The target is pyridoxal phosphate homeostasis protein from Planctomycetota, and the sequence used here may be only one domain of it. The binder is a nanobody of 115 residues. Both chains are numbered sequentially from the first residue shown, so the binder's numbers don't follow an antibody scheme.

Target sequence: MEAAERVAANVAGVRERIATAAKRAGRDPREITLVAITKSQGRAIFPLLAAAGVQDVGENRALEAIEKSAGAPPGLRWHLAGHLQTNKVRKALGLFRIIHSVDSLRLARAINAEAPRGLPVGRPRDGMIDAFVEINSGEQQKSGLASIQLPAFLEEARTLACIRWIGLMTMAPYSDDPESARPHFRRLRELRDASVMRGFKTLKGLSMGMTGDFEVAVEEGATHVRIGRALFEGLR

Starting nanobody: QVQLVESGGGLVQAGGSLRLSCAASGFSFRYYIMYWYRQAPGKEREWVAAIDTFDGGTEYADSVKGRFTISRDNAKNTVYLQMNSLKPEDTAVYYCYVEASGGYWGQGTQVTVSA

This is the structural model for those sequences.
Amino acid sequence: MEAAERVAANVAGVRERIATAAKRAGRDPREITLVAITKSQGRAIFPLLAAAGVQDVGENRALEAIEKSAGAPPGLRWHLAGHLQTNKVRKALGLFRIIHSVDSLRLARAINAEAPRGLPVGRPRDGMIDAFVEINSGEQQKSGLASIQLPAFLEEARTLACIRWIGLMTMAPYSDDPESARPHFRRLRELRDASVMRGFKTLKGLSMGMTGDFEVAVEEGATHVRIGRALFEGLR
Amino acid sequence: QVQLVESGGGLVQAGGSLRLSCAASGFSFRYYIMYWYRQAPGKEREWVAAIDTFDGGTEYADSVKGRFTISRDNAKNTVYLQMNSLKPEDTAVYYCYVEASGGYWGQGTQVTVSA
Repeated sequence: MEAAERVAANVAGVRERIATAAKRAGRDPREITLVAITKSQGRAIFPLLAAAGVQDVGENRALEAIEKSAGAPPGLRWHLAGHLQTNKVRKALGLFRIIHSVDSLRLARAINAEAPRGLPVGRPRDGMIDAFVEINSGEQQKSGLASIQLPAFLEEARTLACIRWIGLMTMAPYSDDPESARPHFRRLRELRDASVMRGFKTLKGLSMGMTGDFEVAVEEGATHVRIGRALFEGLR
Repeated sequence: QVQLVESGGGLVQAGGSLRLSCAASGFSFRYYIMYWYRQAPGKEREWVAAIDTFDGGTEYADSVKGRFTISRDNAKNTVYLQMNSLKPEDTAVYYCYVEASGGYWGQGTQVTVSA
């Protein structure tokens, strides 16, 4: 099977699983964005994803992603899902306009300072960066904001004029049982709802769910699922 | 319907201790940040402590750090405030608060610390 046909079939399969999970929860599948995590793939994957109707791609390492993006189809939306060092923000914003991994005010301020500089071709609306706040799942993770700190974080972060805070992100602890992730996804939704009620009206997104647990995440309200392995099964 | 019921307030001499309870119902308790606030006569309501019922993380106002301890019992849907080394300036009505499907307050419990 050609790589293009394999990718198209894998994307269709994942979209069907998203739609089935959305239906179980009484949700419209169109409200869920599939973010294709391409960290395991070379630059040849981007035309194949575009041909399969995937416009949202995610990478974990900003500088590697910039090198890989050369020659990529126009119109892809680039998500940074991994750690971003403050000294790499300027370069990262040349490609990434959606960041899922903001977990400190120091990083948020660095992004805000650099956002006016990194305007992509095809006129960005206003130089805004869309950002999720990453919430620590409480496991042995080294990243993510402690949930108890979220209200204070948002009060300071709302003053950063070049960032639109579009939601919260988490990674559930690894488990062979996808249901073990459900409490963590529900927790993220409840933190989001409390923040919206407190006045952070743009904070509607939930970036949660990966290959092993995205159906559960969809049932619990995910707006963005980050899928890698399942999209590239059978390639090489 | 969300309901928060505080108890355990009373009169105590300076240096004494009290334990407040907040019994919660009408929402899935283990998924929220729960708060204690207090309001002294003639003053604005002020935050005292918070707990994330999911992972047990806590935060305290500077004025009570080291003297007050917030805790929860998820089996009983209850948040506690252990208040030690009480001072007259701790005299207030103490309120439990949660942001669930809306902002919900308990009716409050009076704490009075005599000199």

The structures and the binding outcomes in this account are all computed, judged from predicted interface quality, and no experiment stands behind them.

In the starting pose, the nanobody sits on a helical surface of the target with all three CDRs engaged. The target offers a strip of arginines and acids (R186, R187, E190, R198) beside less polar ground at I148, P183, L191 and M197. From CDR1, binder S28 hydrogen-bonds to target R186, Y31 lies across P183, R186, R187 and E190, Y32 contacts and hydrogen-bonds to E190, and I33 reaches I148 and L191. From CDR2, D52 pairs with R187 and hydrogen-bonds to S147, D55 also pairs with R187, F54 covers P183, H184 and R187, and E59 touches I148 and hydrogen-bonds to Q149. From CDR3, E99 rests against M197 and forms a salt bridge with R198. This design is the first baseline.

The first mutant changes three CDR3 residues of the baseline together: E to S at position 99, A to K at position 100 and G to E at position 103. This triple mutation within the binding region of the binder is predicted to disfavor binding to the target, and by a large margin. In the baseline, E99 contacts target M197 and pairs with R198, while A100 and G103 only graze M197. With the three mutations in place, the prediction no longer settles on a trustworthy placement. Serine is short and uncharged, so losing the charge pair with R198 may contribute, but the three changes come together and none can be blamed alone. The baseline stays as it was.

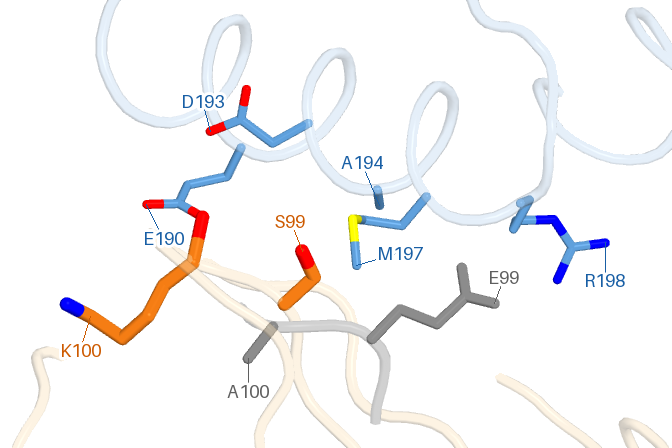
E99S and A100K on the binder near target residues E190, D193, A194, M197 and R198, with the old side chains in gray, the new ones in orange and the target's residues in blue. Here and below, any dashes link polar atoms that lie close in one sampled model; the text follows the consensus of the predictions, so the two can differ.

The next mutant makes one change to the same baseline, Y to W at position 31 in CDR1. The mutation seems to diminish affinity sharply in the prediction. Y31 lies over target P183, R186, R187 and E190, a mix of proline surface and charged side chains. W31 yields no dependable pose in this setting. Tryptophan is still aromatic, so loss of the ring can't be the reason; its greater bulk may be hard to seat here, though the contacts don't settle it. The baseline is unchanged.

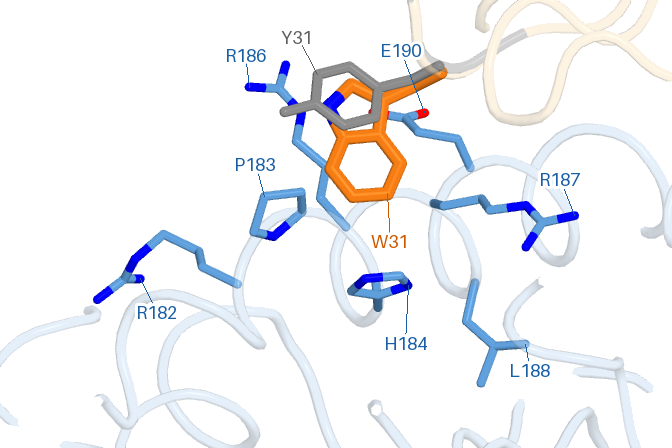
Y31W laid onto the earlier design's pose, with target residues P183, H184, R186, R187 and E190 among those drawn.

Position 31 is mutated again from the same baseline, this time Y to Q. Should the binder carry this mutation, its affinity for the target is predicted to fall, again by a lot. The tyrosine being replaced is the one spread over P183, R186, R187 and E190 of the target. Glutamine is polar and has no ring, so it probably can't replace that broad aromatic contact, and no reliable placement emerges. The tryptophan result shows that an aromatic ring alone isn't enough in this setting either. The baseline keeps Y31.

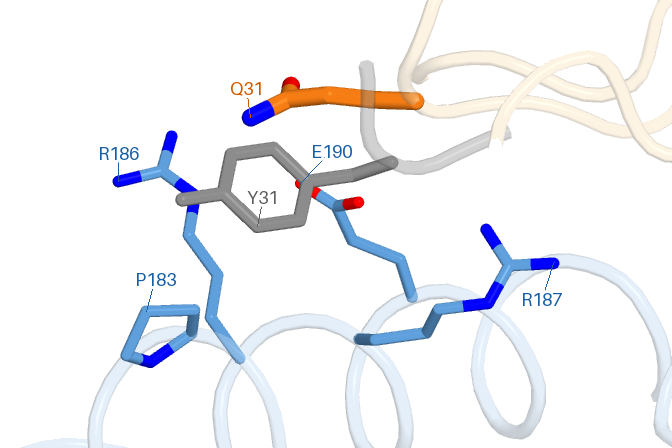
Y31Q on the binder, facing target residues P183, R186, R187 and E190.

In CDR2, the next mutant of this baseline carries D to L at position 52. Honestly, it looks like a big step backward in the prediction. D52 forms a salt bridge with target R187 and a hydrogen bond to S147. Leucine can do neither, since its side chain is nonpolar and uncharged, and the loss of that charge pairing is the likely reason the predicted pose becomes unreliable. D52 stays in the baseline.

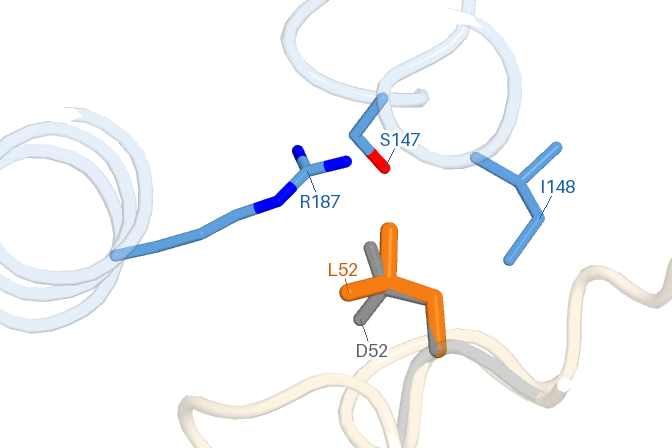
D52L laid onto the earlier design's pose, near target residues S147, I148 and R187.

The next mutant combines one mutation from each CDR of the same baseline: Y to W at position 31, G to L at position 57 and E to Y at position 99. Together, within the binding region of the binder, they are predicted to favor binding to the target, a plain gain. W31 now contacts target P183 and H184, and its backbone hydrogen-bonds to R187. L57 adds only a marginal touch on A146 beside I148. Y99 gives up the salt bridge with R198 but lies against D193, A194 and M197.

The surroundings shift too. Binder I33 trades L191 for S147, D52 gains contact with I148 but loses its hydrogen bond to S147, S28 loses its hydrogen bond to R186, and the backbone of S101 picks up one to E190. A plausible reading is that larger side chains at 31 and 99 cover more of the target, but no variant here separates the three. Y31W alone fares badly on the starting design, so its value evidently depends on its setting. The triple mutant becomes the new baseline.

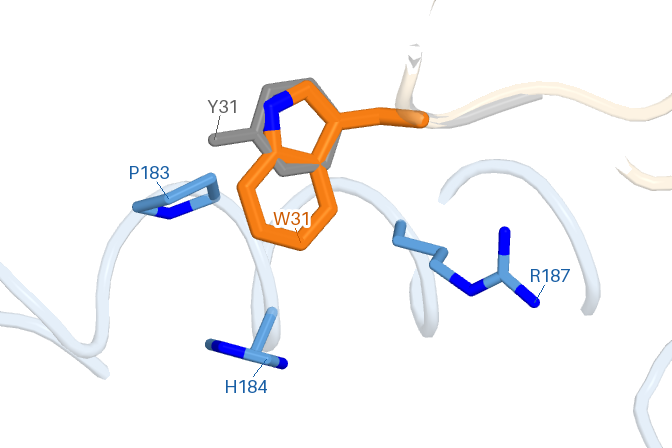
Y31W with the old binder laid onto the new pose, near target residues P183, H184 and R187.

On this new baseline, the next mutant carries S to I at position 101 in CDR3. The mutation seems to diminish affinity in the prediction, and the drop is large. S101 hydrogen-bonds to target E190 through both its backbone and its side chain. Isoleucine has no polar group on its side chain, so it can't keep the second of those bonds, and its bulk may disturb the first. The prediction can't place this mutant with confidence. S101 remains.

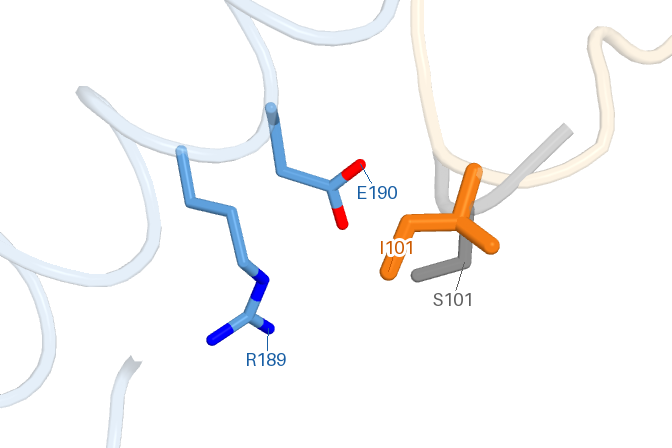
S101I laid onto the earlier design's pose, near target residues R189 and E190.

Also in CDR3, the next mutant of the current baseline has Y to I at position 97. Should the binder carry it, its affinity for the target is predicted to fall far. Y97 makes only slight contact with target M197, so the contacts don't explain such a large drop. The ring may matter more for the shape of the nanobody's own loop than for the target, but that is a guess. The baseline keeps Y97.

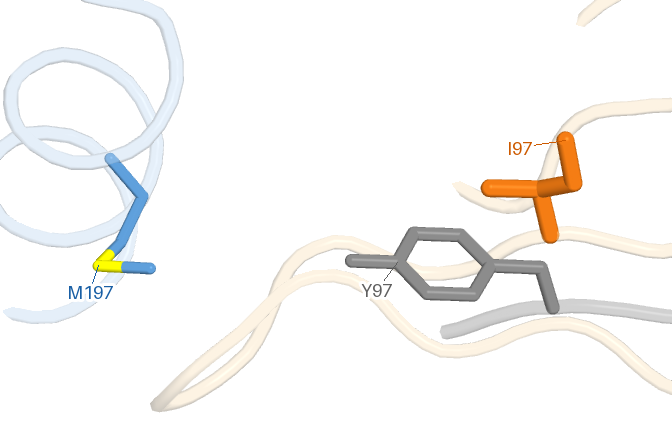
Y97I on the binder, close to target residue M197.

Position 52 comes up again in the next mutant, now as D to E on the current baseline. Honestly, this one looks like a large step backward in the prediction. D52 pairs with target R187 and touches I148. Glutamate carries the same charge on a longer side chain, so charge alone evidently doesn't satisfy this spot; the extra length is the likely problem. Like the leucine mutant, it gives no convincing pose, and D52 stays.

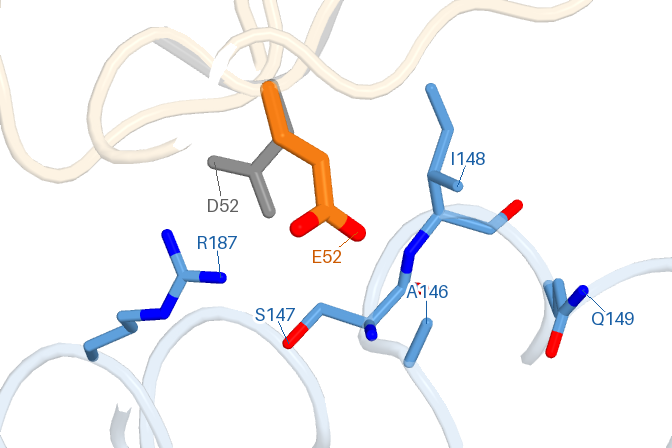
D52E laid onto the earlier design's pose, near target residues A146, S147, I148, Q149 and R187.

The next mutant of the same baseline spreads three mutations over the CDRs: I to V at position 33, F to Y at position 54 and S to D at position 101. This set within the binding region of the binder is predicted to disfavor binding to the target strongly. In the baseline, I33 contacts S147 and I148, F54 covers S137, G138, H184 and R187, and S101 hydrogen-bonds to E190. None of those contacts can be relied on in the mutant. An aspartate facing the target's E190 would put two negative charges close together, which may hurt, but the trio can't be untangled. All three original residues stay.

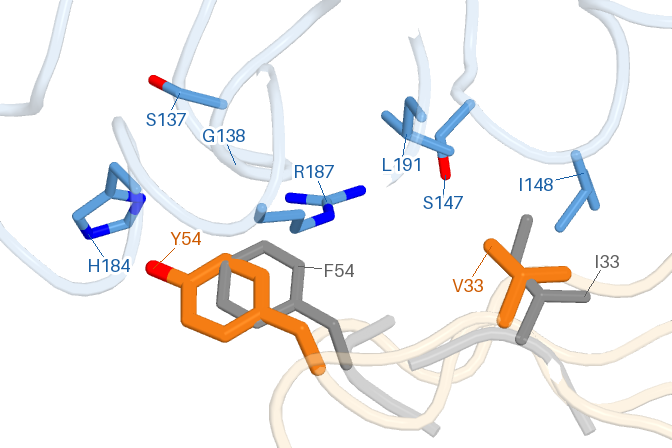
F54Y and I33V on the binder, near target residues S137, G138, S147, I148, H184, R187 and L191.

At position 58 in CDR2, the next mutant of this baseline swaps T for I. The mutation seems to leave affinity about intact in the prediction. T58 brushes target I148, and I58 does the same. The contact is marginal with either side chain, which probably explains why the added nonpolar surface brings nothing. The baseline keeps T58.

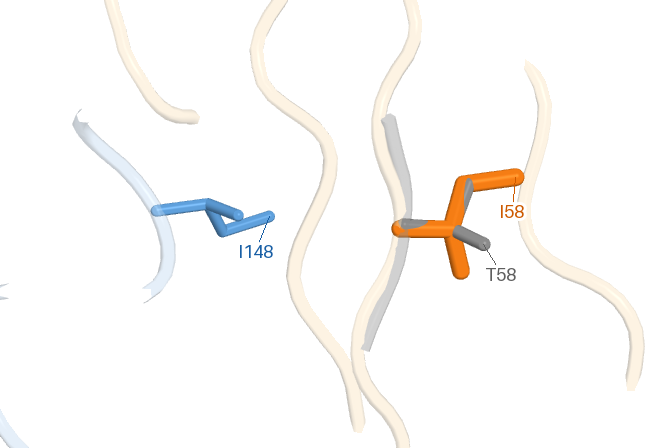
T58I on the binder, beside target residue I148.

The next mutant of the same baseline carries G to E at position 103 in CDR3. Should the binder carry it, its affinity for the target is predicted to rise, plainly though not dramatically. G103 has no lasting contact with the target in the baseline, whereas E103 rests against M197. Glycine has no side chain to offer, so the gain likely comes from the added reach. The same mutation is part of the failed CDR3 triple on the starting design, so that failure need not lie with position 103. G103E joins the baseline.

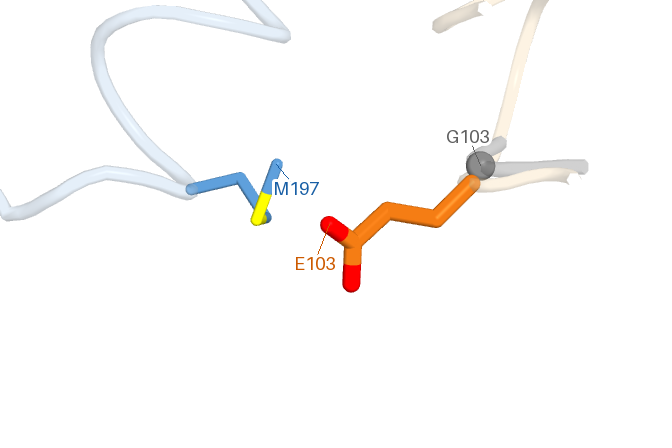
G103E on the binder, beside target residue M197.

With E103 in place, the next mutant has Y to E at position 99. Honestly, it looks like a large step backward in the prediction. Y99 lies against target D193, A194 and M197, and the glutamate mutant loses any trustworthy placement. A charged side chain is probably a poor substitute for an aromatic one over A194 and M197. The starting design does hold a glutamate here, paired with R198, so the verdict applies to the present setting. Y99 stays.

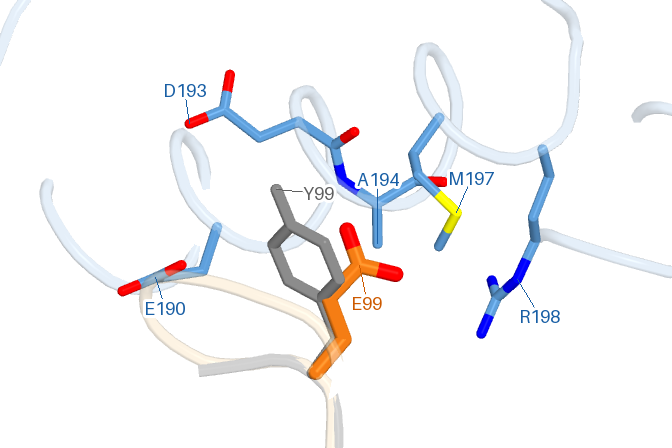
Y99E laid onto the earlier design's pose, near target residues E190, D193, A194, M197 and R198.

In CDR1, the next mutant of the current baseline carries S to E at position 28. This mutation within the binding region of the binder is predicted to favor binding to the target, again a plain gain. S28 has no lasting target contact in this baseline, having lost its earlier hydrogen bond to R186. E28 forms a salt bridge with that same arginine, and the pairing of opposite charges is the likely source of the gain. S28E is carried forward.

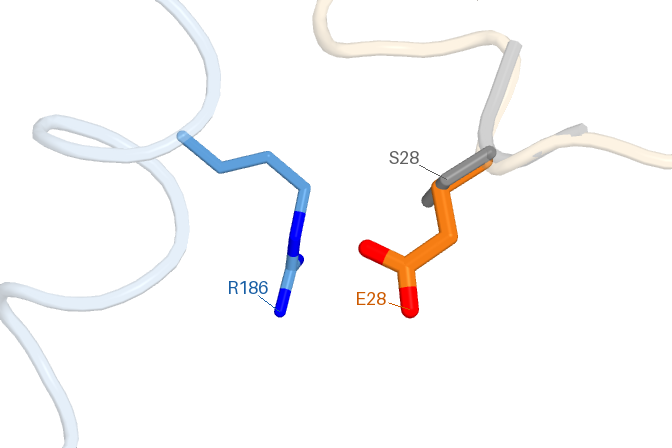
S28E on the binder, facing target residue R186.

On the baseline that now includes E28, the next mutant changes A to V at position 50 in CDR2. The mutation seems to leave affinity roughly intact in the prediction. A50 sits against target I148, and V50 does too. Both side chains are small and nonpolar, so the character of the contact hardly changes. A50 is kept.

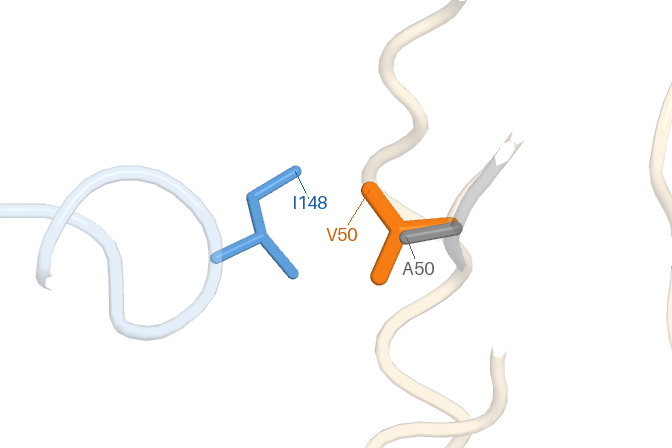
A50V on the binder, beside target residue I148.

The next mutant of the same baseline combines W to F at position 31, T to S at position 53 and F to L at position 54. Should the binder carry all three, its affinity for the target is predicted to fall far. W31 contacts P183 and H184 and hydrogen-bonds to R187 through its backbone, F54 covers G138, H184 and R187, and T53 has no steady target contact. The mutant has no pose worth trusting. Both contacting residues become smaller, so lost coverage around H184 is a reasonable suspicion, but the mutations aren't separated. The baseline stands.

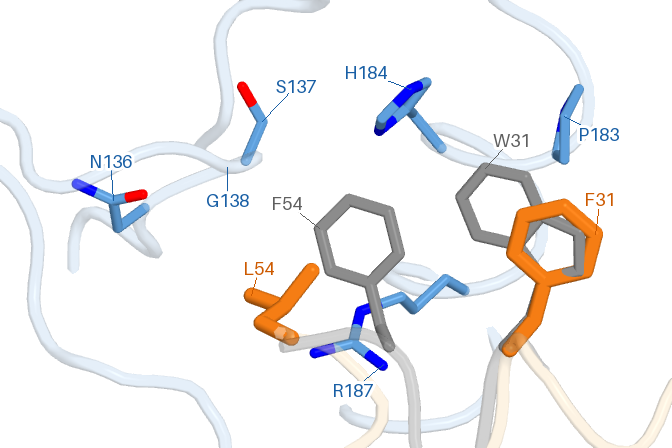
F54L and W31F laid onto the earlier design's pose, with target residues G138, P183, H184 and R187 among those drawn.

That leaves the baseline with S28E, Y31W, G57L, E99Y and G103E as the best design overall, predicted to be far better than the starting nanobody and with a confident computed interface.

Final nanobody: QVQLVESGGGLVQAGGSLRLSCAASGFEFRWYIMYWYRQAPGKEREWVAAIDTFDGLTEYADSVKGRFTISRDNAKNTVYLQMNSLKPEDTAVYYCYVYASGEYWGQGTQVTVSA

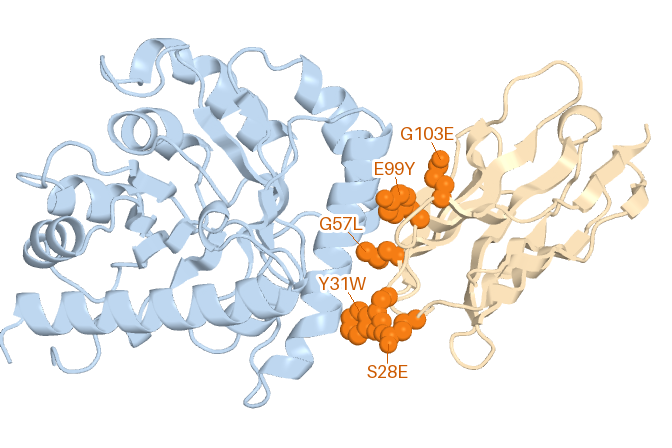
The whole final complex, with the target in pale blue, the binder in pale orange and the side chains that differ from the start as orange spheres.

What the predictions favor for this target is a binder that answers its charges precisely and covers the less polar ground between them. Position 52 wants a short acid for R187: aspartate holds, while leucine and the longer glutamate both fail. Position 28 gains from a glutamate facing R186. Position 101 suits a small polar residue beside E190, and isoleucine is to be avoided; aspartate is doubtful, having been tried only in company.

Position 31 favors a large aromatic over P183 and H184, but tryptophan pays off only alongside the changes at 57 and 99, and glutamine fails in the original setting. At 99, tyrosine suits D193, A194 and M197 in the improved design, where a return to glutamate is costly. Position 103 benefits from a side chain long enough to reach M197, as glutamate is.

Phenylalanine at 54 and isoleucine at 33 are best left alone, though their replacements were tested only in groups. Tyrosine at 97 also looks worth keeping, for reasons the contacts don't show. Around I148, positions 50 and 58 tolerate a somewhat different side chain without gain, so the predictions give little reason to spend mutations there.